How does a binder grip a surface that is part oily and part charged? This site, on a putative integrase N-terminal domain-containing protein from a Gammaproteobacteria bacterium, sets phenylalanine and leucine among arginines and glutamates, mostly on helices. A partner must cover the hydrophobic patches without stranding the charges beside them.

The target sequence is: MRQLHFDLLRLLEDDRRGSHATRRARRFALAQAAETLHGLGYRGLRARGFKGRHVDALVAEWRRQGLSDGTVKNRLAHLRWLARRIGKPGIVRKDNASYGVGSPCGT

The binder is a nanobody, and it starts as: EVQLVESGGGVVQPGGSLRLSCAASGSISGVLLMAWYRQAPGKQRELVALIMSSGVTYSADSVKGRFTISRVNAKDTVYLQMNSLRPEDTALYYCYMLGQNAGIPYEYWGQGTLVTVSS

Predicted complex (target, then binder):
Amino acid sequence: MRQLHFDLLRLLEDDRRGSHATRRARRFALAQAAETLHGLGYRGLRARGFKGRHVDALVAEWRRQGLSDGTVKNRLAHLRWLARRIGKPGIVRKDNASYGVGSPCGT
Amino acid sequence: EVQLVESGGGVVQPGGSLRLSCAASGSISGVLLMAWYRQAPGKQRELVALIMSSGVTYSADSVKGRFTISRVNAKDTVYLQMNSLRPEDTALYYCYMLGQNAGIPYEYWGQGTLVTVSS
């Protein structure tokens, strides 16, 4: 069974667009998200099995940990990259306020 | 600047074993994961195994049951025990570390250590 960490790092290896700093930040953000989901019990999850409920679980856990709205917004942006990469752009809602994050992202 | 130093590569016969090691040249903090990648001639670099800061490990299907990644927390050293080696395991093996320091992500790559499995 493939693990989410492996899937995410392989997808990132295949995409060489963007600066080194941007790609490094994305690797970190997505690897950290995979670790969080693993700790929440999502142990058999593959990248292409990523769903809206996993995004919700991540945001809930990040807010429980006390992460700032800015940090959560940044991580949501990386999750939107992932959602596009796996062909499921709708699994991350466009409006950040729907996740309880301070500023709304469009109407 | 931290450098990763790999060692333990070499030439072995099929069915043999090697243990790769990787150590950082200085203190690092905030490590999220450590990994081994490999690149065979004419192929894309591939992730072989990783270990999370939590201690959780993962391996590629092609090496499951044969390769084991481990770490020594006090020294920021990561190992790859490679058993039952096959000619297709011949590659340059790279150590990789990913983390953050004071909120700034970092990543480090080693220069690689060559493993040759000759039939």

Residues are numbered sequentially along each chain, not by an antibody scheme. Each candidate mutates the parent, the best design so far. All structures and effects on binding are computed, not measured.

## P105G

In CDR3, P105 lies against target R24, A25 and F28, and its backbone hydrogen-bonds to R24. How does the P105G variant bind compared with the parent?

It is predicted to bind far more weakly, and no reliable pose emerges. Glycine removes the side chain and frees the backbone, which probably unsettles the loop. The parent stays.

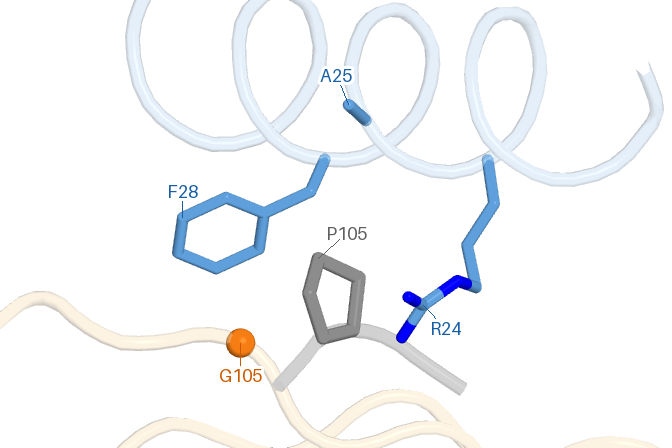
P105G beside target R24, A25 and F28, with the old side chain gray, the new one orange and target residues blue. These views use one predicted model apiece and draw its polar contacts as dashes; the description keeps to bonds found in a majority of the models.

## S54R

S54, in CDR2, hydrogen-bonds to target E35. What impact does S54R have on the bound state?

Its predicted stability is about the same. Arginine rests against E35 and forms a salt bridge, perhaps only repaying the lost hydrogen bond and the cost of ordering a long side chain. Serine stays.

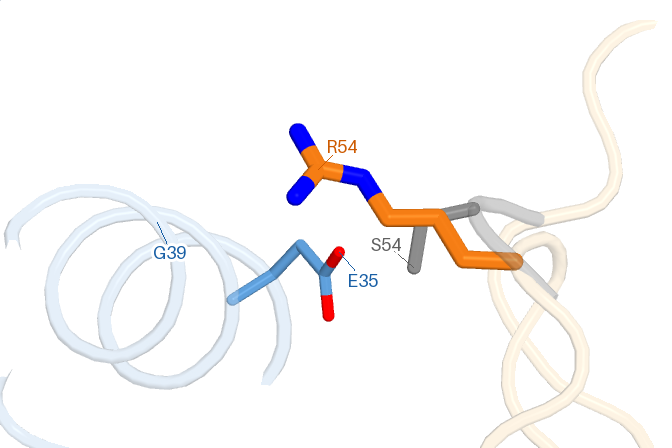
S54R with target E35 and G39.

## L33M

L33, in CDR1, touches target L9. What is L33M likely to do to binding?

It is likely to enhance it. Methionine touches the same L9, so the contacts do not explain the gain, though an unbranched, flexible chain may fit there more comfortably. This candidate becomes the parent.

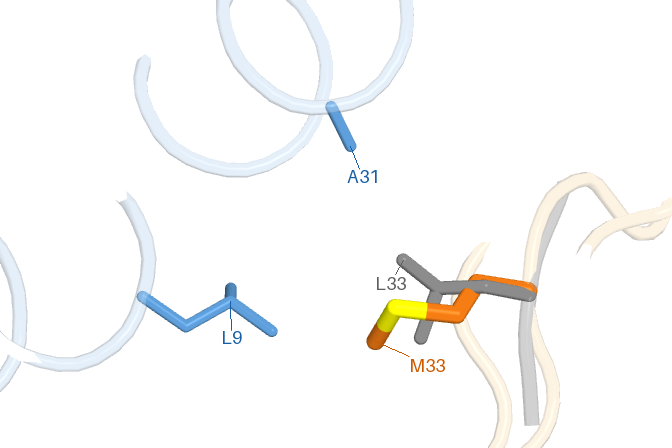
L33M with target L9 and A31.

## S29A

S29, in CDR1, has no lasting contact with the target. How does the S29A variant compare with the parent?

It is predicted to bind about as well. Alanine also stays clear of the target, and binder L50 loses touch with target H5 at no evident cost. The mutation is not kept.

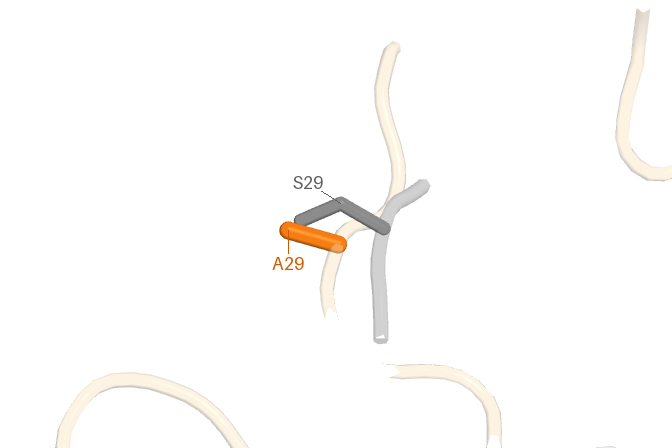
S29A, with no target residue near enough to draw.

## S53R

S53, in CDR2, makes no consistent target contact. How does S53R affect the bound state?

The modelled bound state is essentially unaltered. Arginine only grazes target Q32 and E35, apparently too loosely for its charge to help, and binder L50 again leaves target H5. The parent stands.

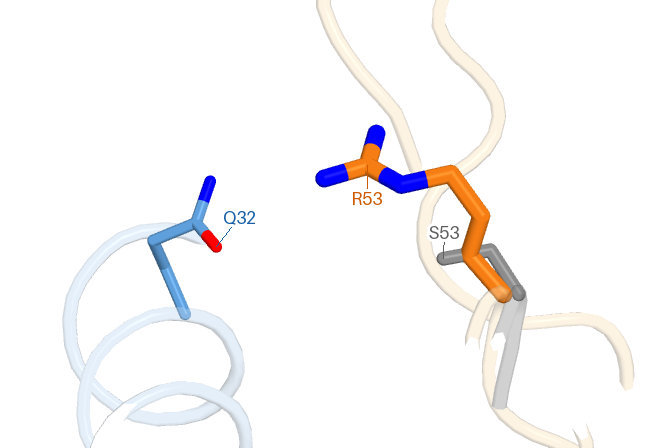
S53R with target Q32.

## Y58A

Y58, in CDR2, lies against target Q3, H5 and F6. What is Y58A likely to do to binding?

It is likely to enhance it greatly. Alanine still reaches Q3 and F6, while binder Y37 now meets target E13 and binder M52 meets target A31. The ring may have been propping the surfaces apart. Although binder R45 also comes near the like-charged target R27, this is the new parent.

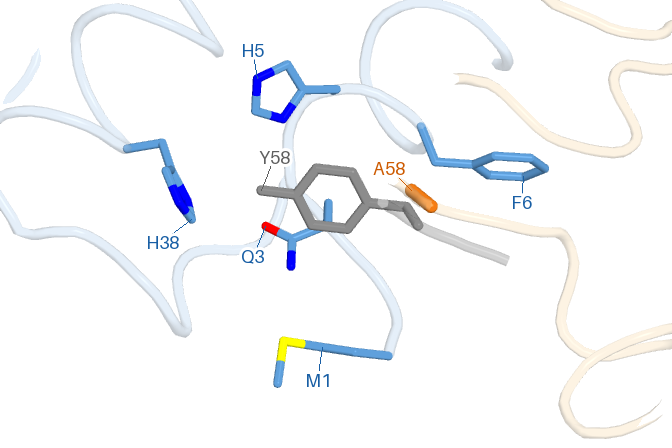
Y58A with target M1, Q3, H5, F6 and H38.

## T57R

T57, in CDR2, only brushes target M1 and Q3. How does the T57R variant bind relative to the parent?

Predicted binding is about the same. Arginine just skims target R2. Binder V56 gains target H5, binder K64 loses target M1, and binder R45 moves away from target R27. Position 57 seems too peripheral to matter much, and threonine stays.

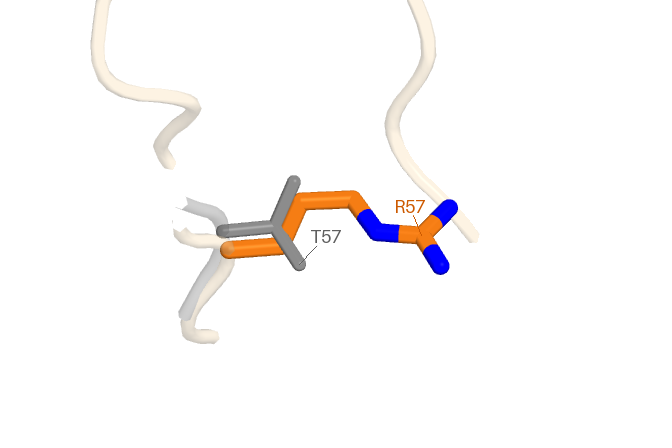
T57R, with no target residue close enough to show.

## P105S

In this parent, P105 touches target A25 and F28 and keeps its backbone hydrogen bond to R24. What does P105S do to the bound state?

It leaves the predicted stability much as it is. Serine retains the backbone bond, adds its own hydrogen bond to R24, and touches R24 and F28. Glycine was tried on an earlier parent, but together the results suggest that this position needs a side chain, not necessarily a ring. Proline stays.

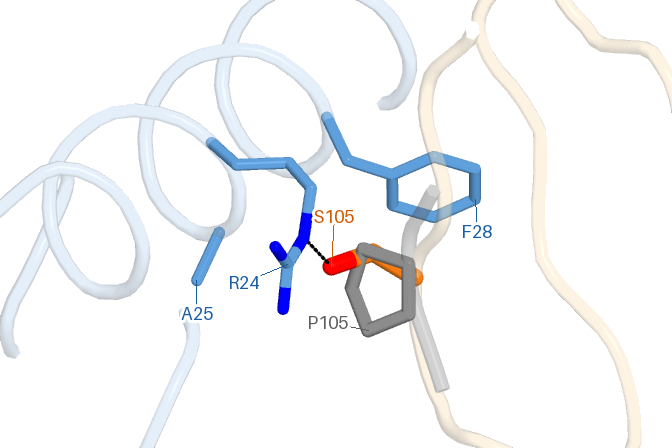
P105S with target R24, A25 and F28.

## L32F

Binder L32, in CDR1, sits against target F28, A31 and Q32. What is L32F likely to do to binding?

Likely very little. Phenylalanine covers the same residues, while binder M52 loses target A31. Leucine apparently supplies enough hydrophobic surface already, and it is retained.

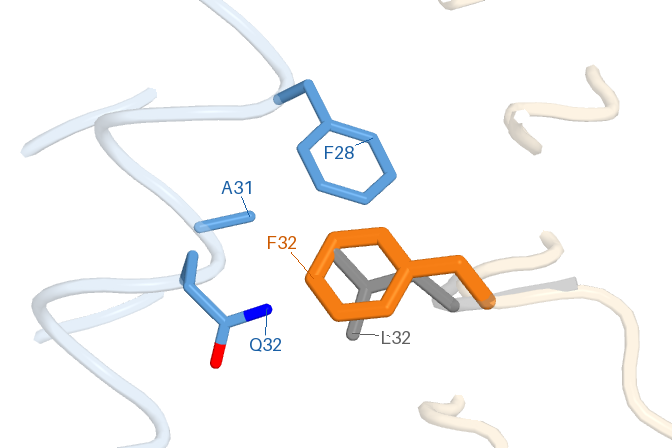
L32F with target F28, A31 and Q32.

## L98P

L98, in CDR3, rests on target R27 and F28. How does the L98P variant compare with the parent?

It is predicted to bind far more weakly and has no dependable pose. Proline shortens the side chain and removes a backbone NH, so it may both uncover the patch and distort the base of the loop. Leucine stays.

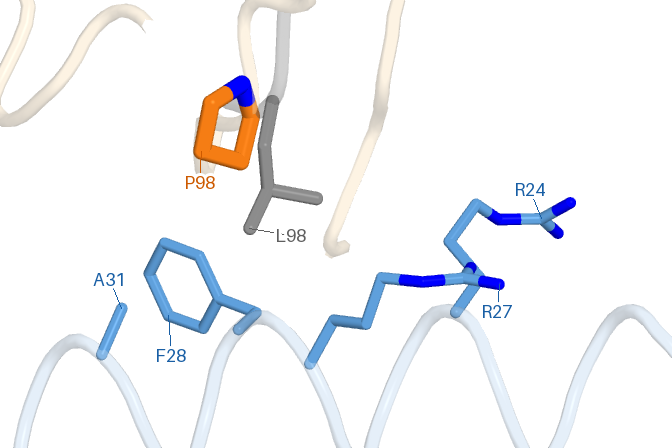
L98P with target R24, R27, F28 and A31.

## S54Y

S54 still hydrogen-bonds to target E35. What is the impact of S54Y on the bound state?

The modelled complex is strongly destabilised. Tyrosine leans on E35 without hydrogen-bonding to it, and binder Y96 no longer lies against target R27. The ring probably shields the carboxylate from water without giving it a partner. The parent is unchanged.

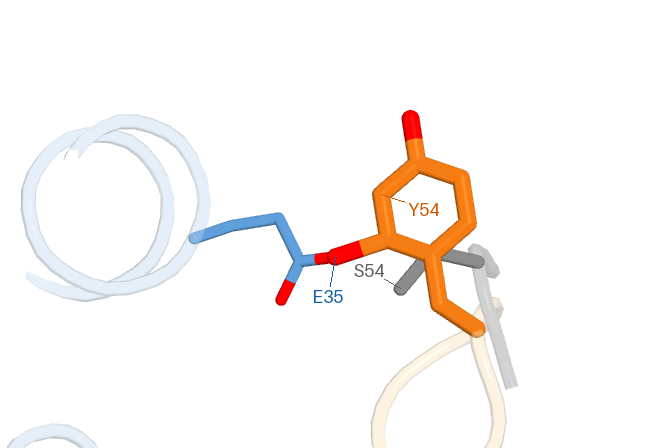
S54Y with target E35.

## S54E

What is S54E likely to do to binding, given that same serine hydrogen bond to target E35?

It is likely to diminish it. Glutamate sits against E35, and repulsion between the acids is the probable cause. Binder M52 also loses target A31, and binder Y96 its hydrogen bond to target R27. Serine remains.

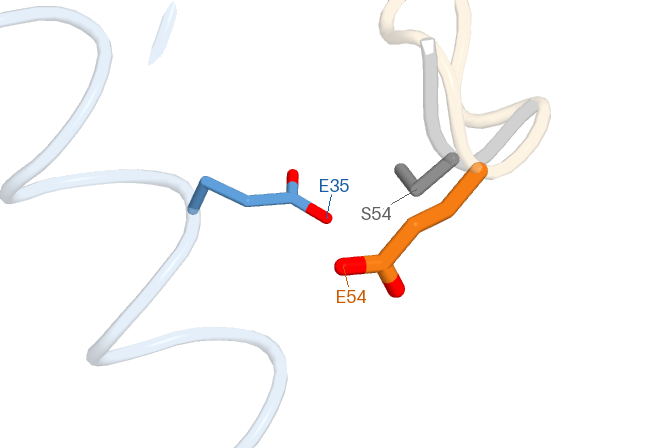
S54E with target E35.

## L32G

Binder L32 covers target F28, A31 and Q32. How does the L32G variant bind compared with the parent?

Far more weakly, by prediction. Glycine keeps no stable contact, and the backbone hydrogen bond from binder P105 to target R24 disappears. Since phenylalanine is tolerated here, hydrophobic bulk appears to be what counts. Leucine is kept.

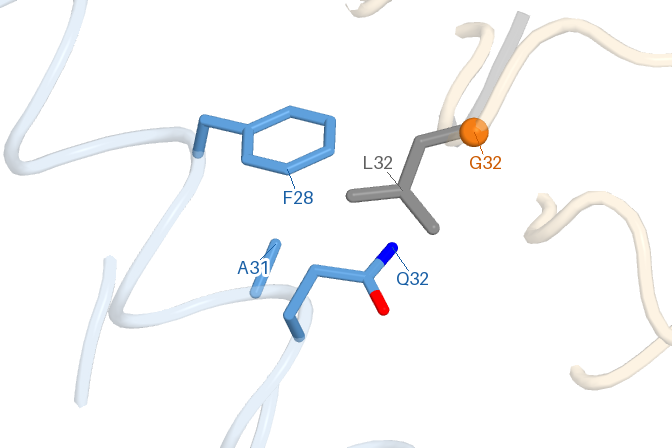
L32G with target F28, A31 and Q32.

## L50F

L50, in CDR2, contacts target H5 and F6. How does L50F affect the bound state?

It is predicted to destabilise it. Phenylalanine keeps those partners and adds target R2, but binder M33 and L47 both lose target L9, and binder Y37 no longer rests on target E13. The larger ring may lever its neighbours off the helix. The parent stands.

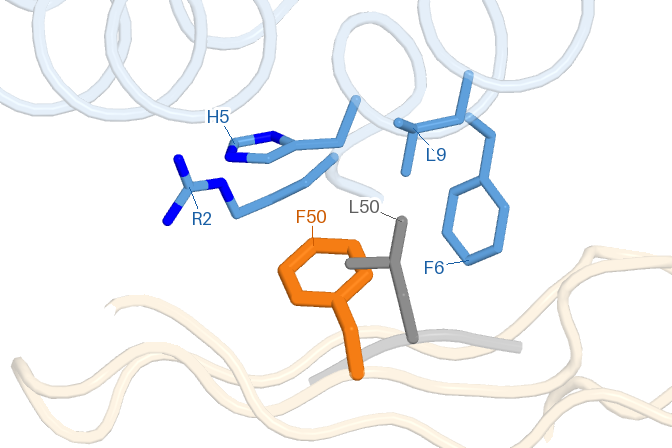
L50F with target R2, H5, F6 and L9.

## L98F

L98 lies against target R27 and F28. What is L98F likely to do to binding?

It is likely to diminish it sharply. Phenylalanine touches the same residues, but binder P105 trades its backbone hydrogen bond to target R24 for simple contact, and binder M52 loses target A31. With proline also disfavored, this spot seems to need leucine's size and shape, so leucine stays.

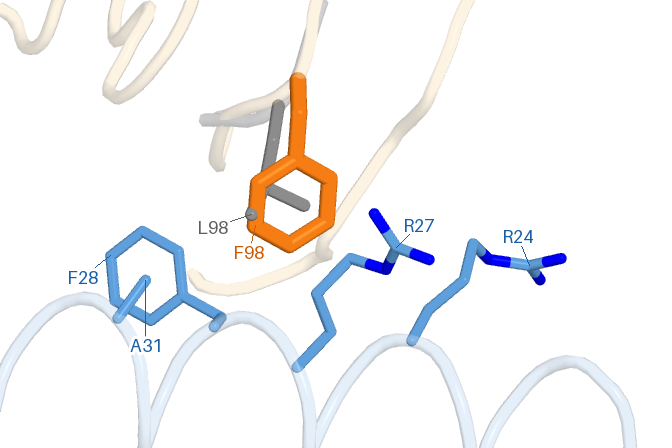
L98F with target R24, R27, F28 and A31.

## V31A

Binder V31, in CDR1, has no persistent contact with the target. How does the V31A variant compare with the parent?

It is predicted to bind more tightly. Alanine makes no steady contact either, so the interface offers no explanation. A smaller side chain might help the loop position the neighbouring L32 and M33. This candidate becomes the parent.

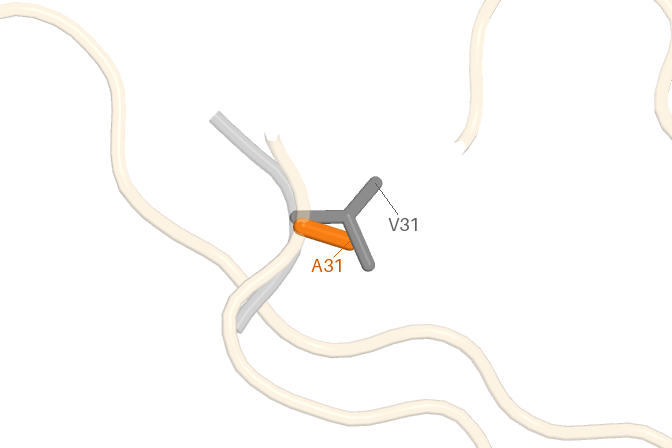
V31A, with no target residue within drawing range.

## A58V

Binder A58 touches target Q3 and F6. What impact does A58V have on the bound state?

The computed bound state is less stable. Valine keeps F6 but exchanges Q3 for R2, and binder L50 loses target F6. As with tyrosine, anything bulkier than alanine seems to crowd this spot. Alanine stays.

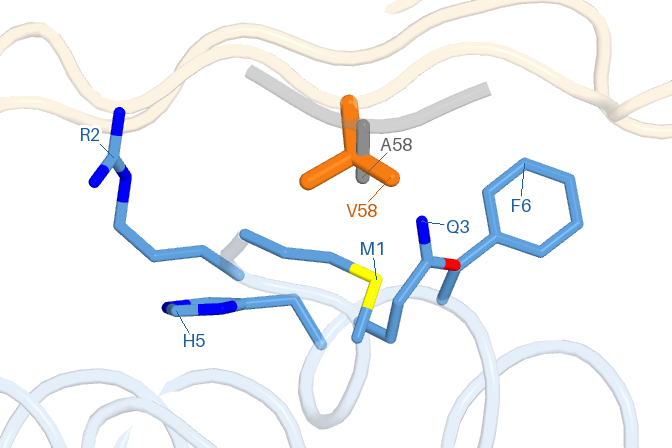
A58V with target M1, R2, Q3, H5 and F6.

## M52Y

M52, in CDR2, reaches target H5, A31 and E35. What is M52Y likely to do to binding?

It is likely to diminish it greatly. Tyrosine keeps those contacts and hydrogen-bonds to H5 and the backbone of A31. However, binder M33 loses target L9, and binder Y37 loses target E13, hydrogen bond included. The rigid ring probably shifts the nanobody, costing more than the new bonds return. Methionine is kept.

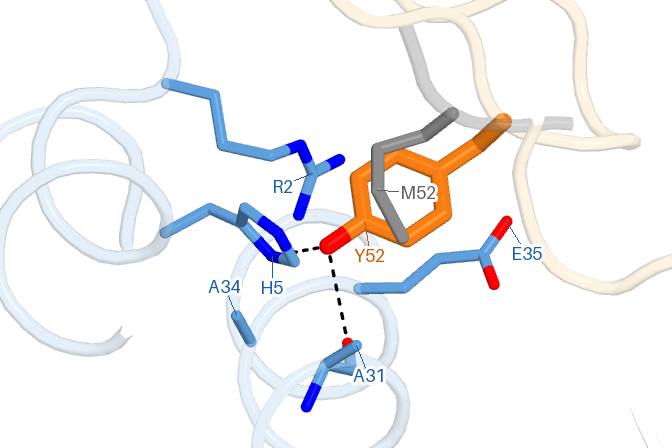
M52Y with target R2, H5, A31, A34 and E35.

## What does this target want from a binder?

The best design is L33M+Y58A+V31A, which has a confidently modelled interface and is predicted to bind far better than the start. Its sequence is: EVQLVESGGGVVQPGGSLRLSCAASGSISGALMMAWYRQAPGKQRELVALIMSSGVTASADSVKGRFTISRVNAKDTVYLQMNSLRPEDTALYYCYMLGQNAGIPYEYWGQGTLVTVSS

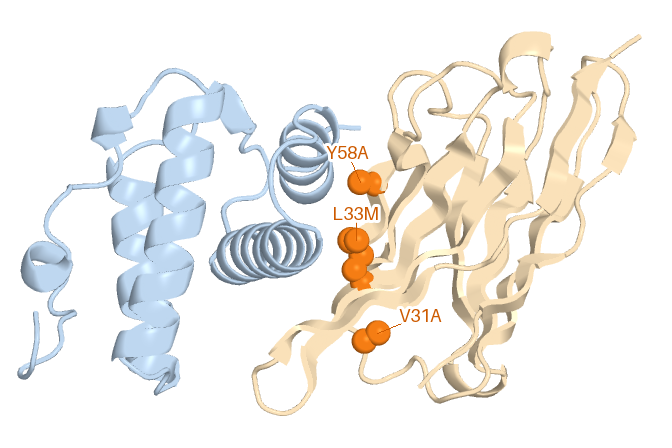
The final complex, with the target pale blue, the binder pale orange and side chains that differ from the start as orange spheres.

The predictions favor close-fitting hydrophobic cover for two patches. Around target F28, binder position 32 needs bulk, from leucine or phenylalanine, while 98 prefers leucine. Around target H5, F6 and L9, they favor methionine at binder positions 33 and 52, leucine at 50 and a small alanine at 58. Alanine is also preferred at 31, away from direct contact.

The neighbouring charges call for polar partners. Serine or arginine at binder position 54 suits target E35, and proline or serine at 105 preserves the backbone bond to target R24. In the final model, binder Y37 hydrogen-bonds to target E13, and binder Y96 and E107 engage target R27, though none of these was mutated.

The predictions argue against glycine at binder positions 32 and 105, proline at 98, an acid facing target E35, and the aromatic rings tried at 50, 52, 54, 58 and 98. Arginine at the fringe brings no predicted gain, and a new contact is a poor bargain when it displaces those already in place.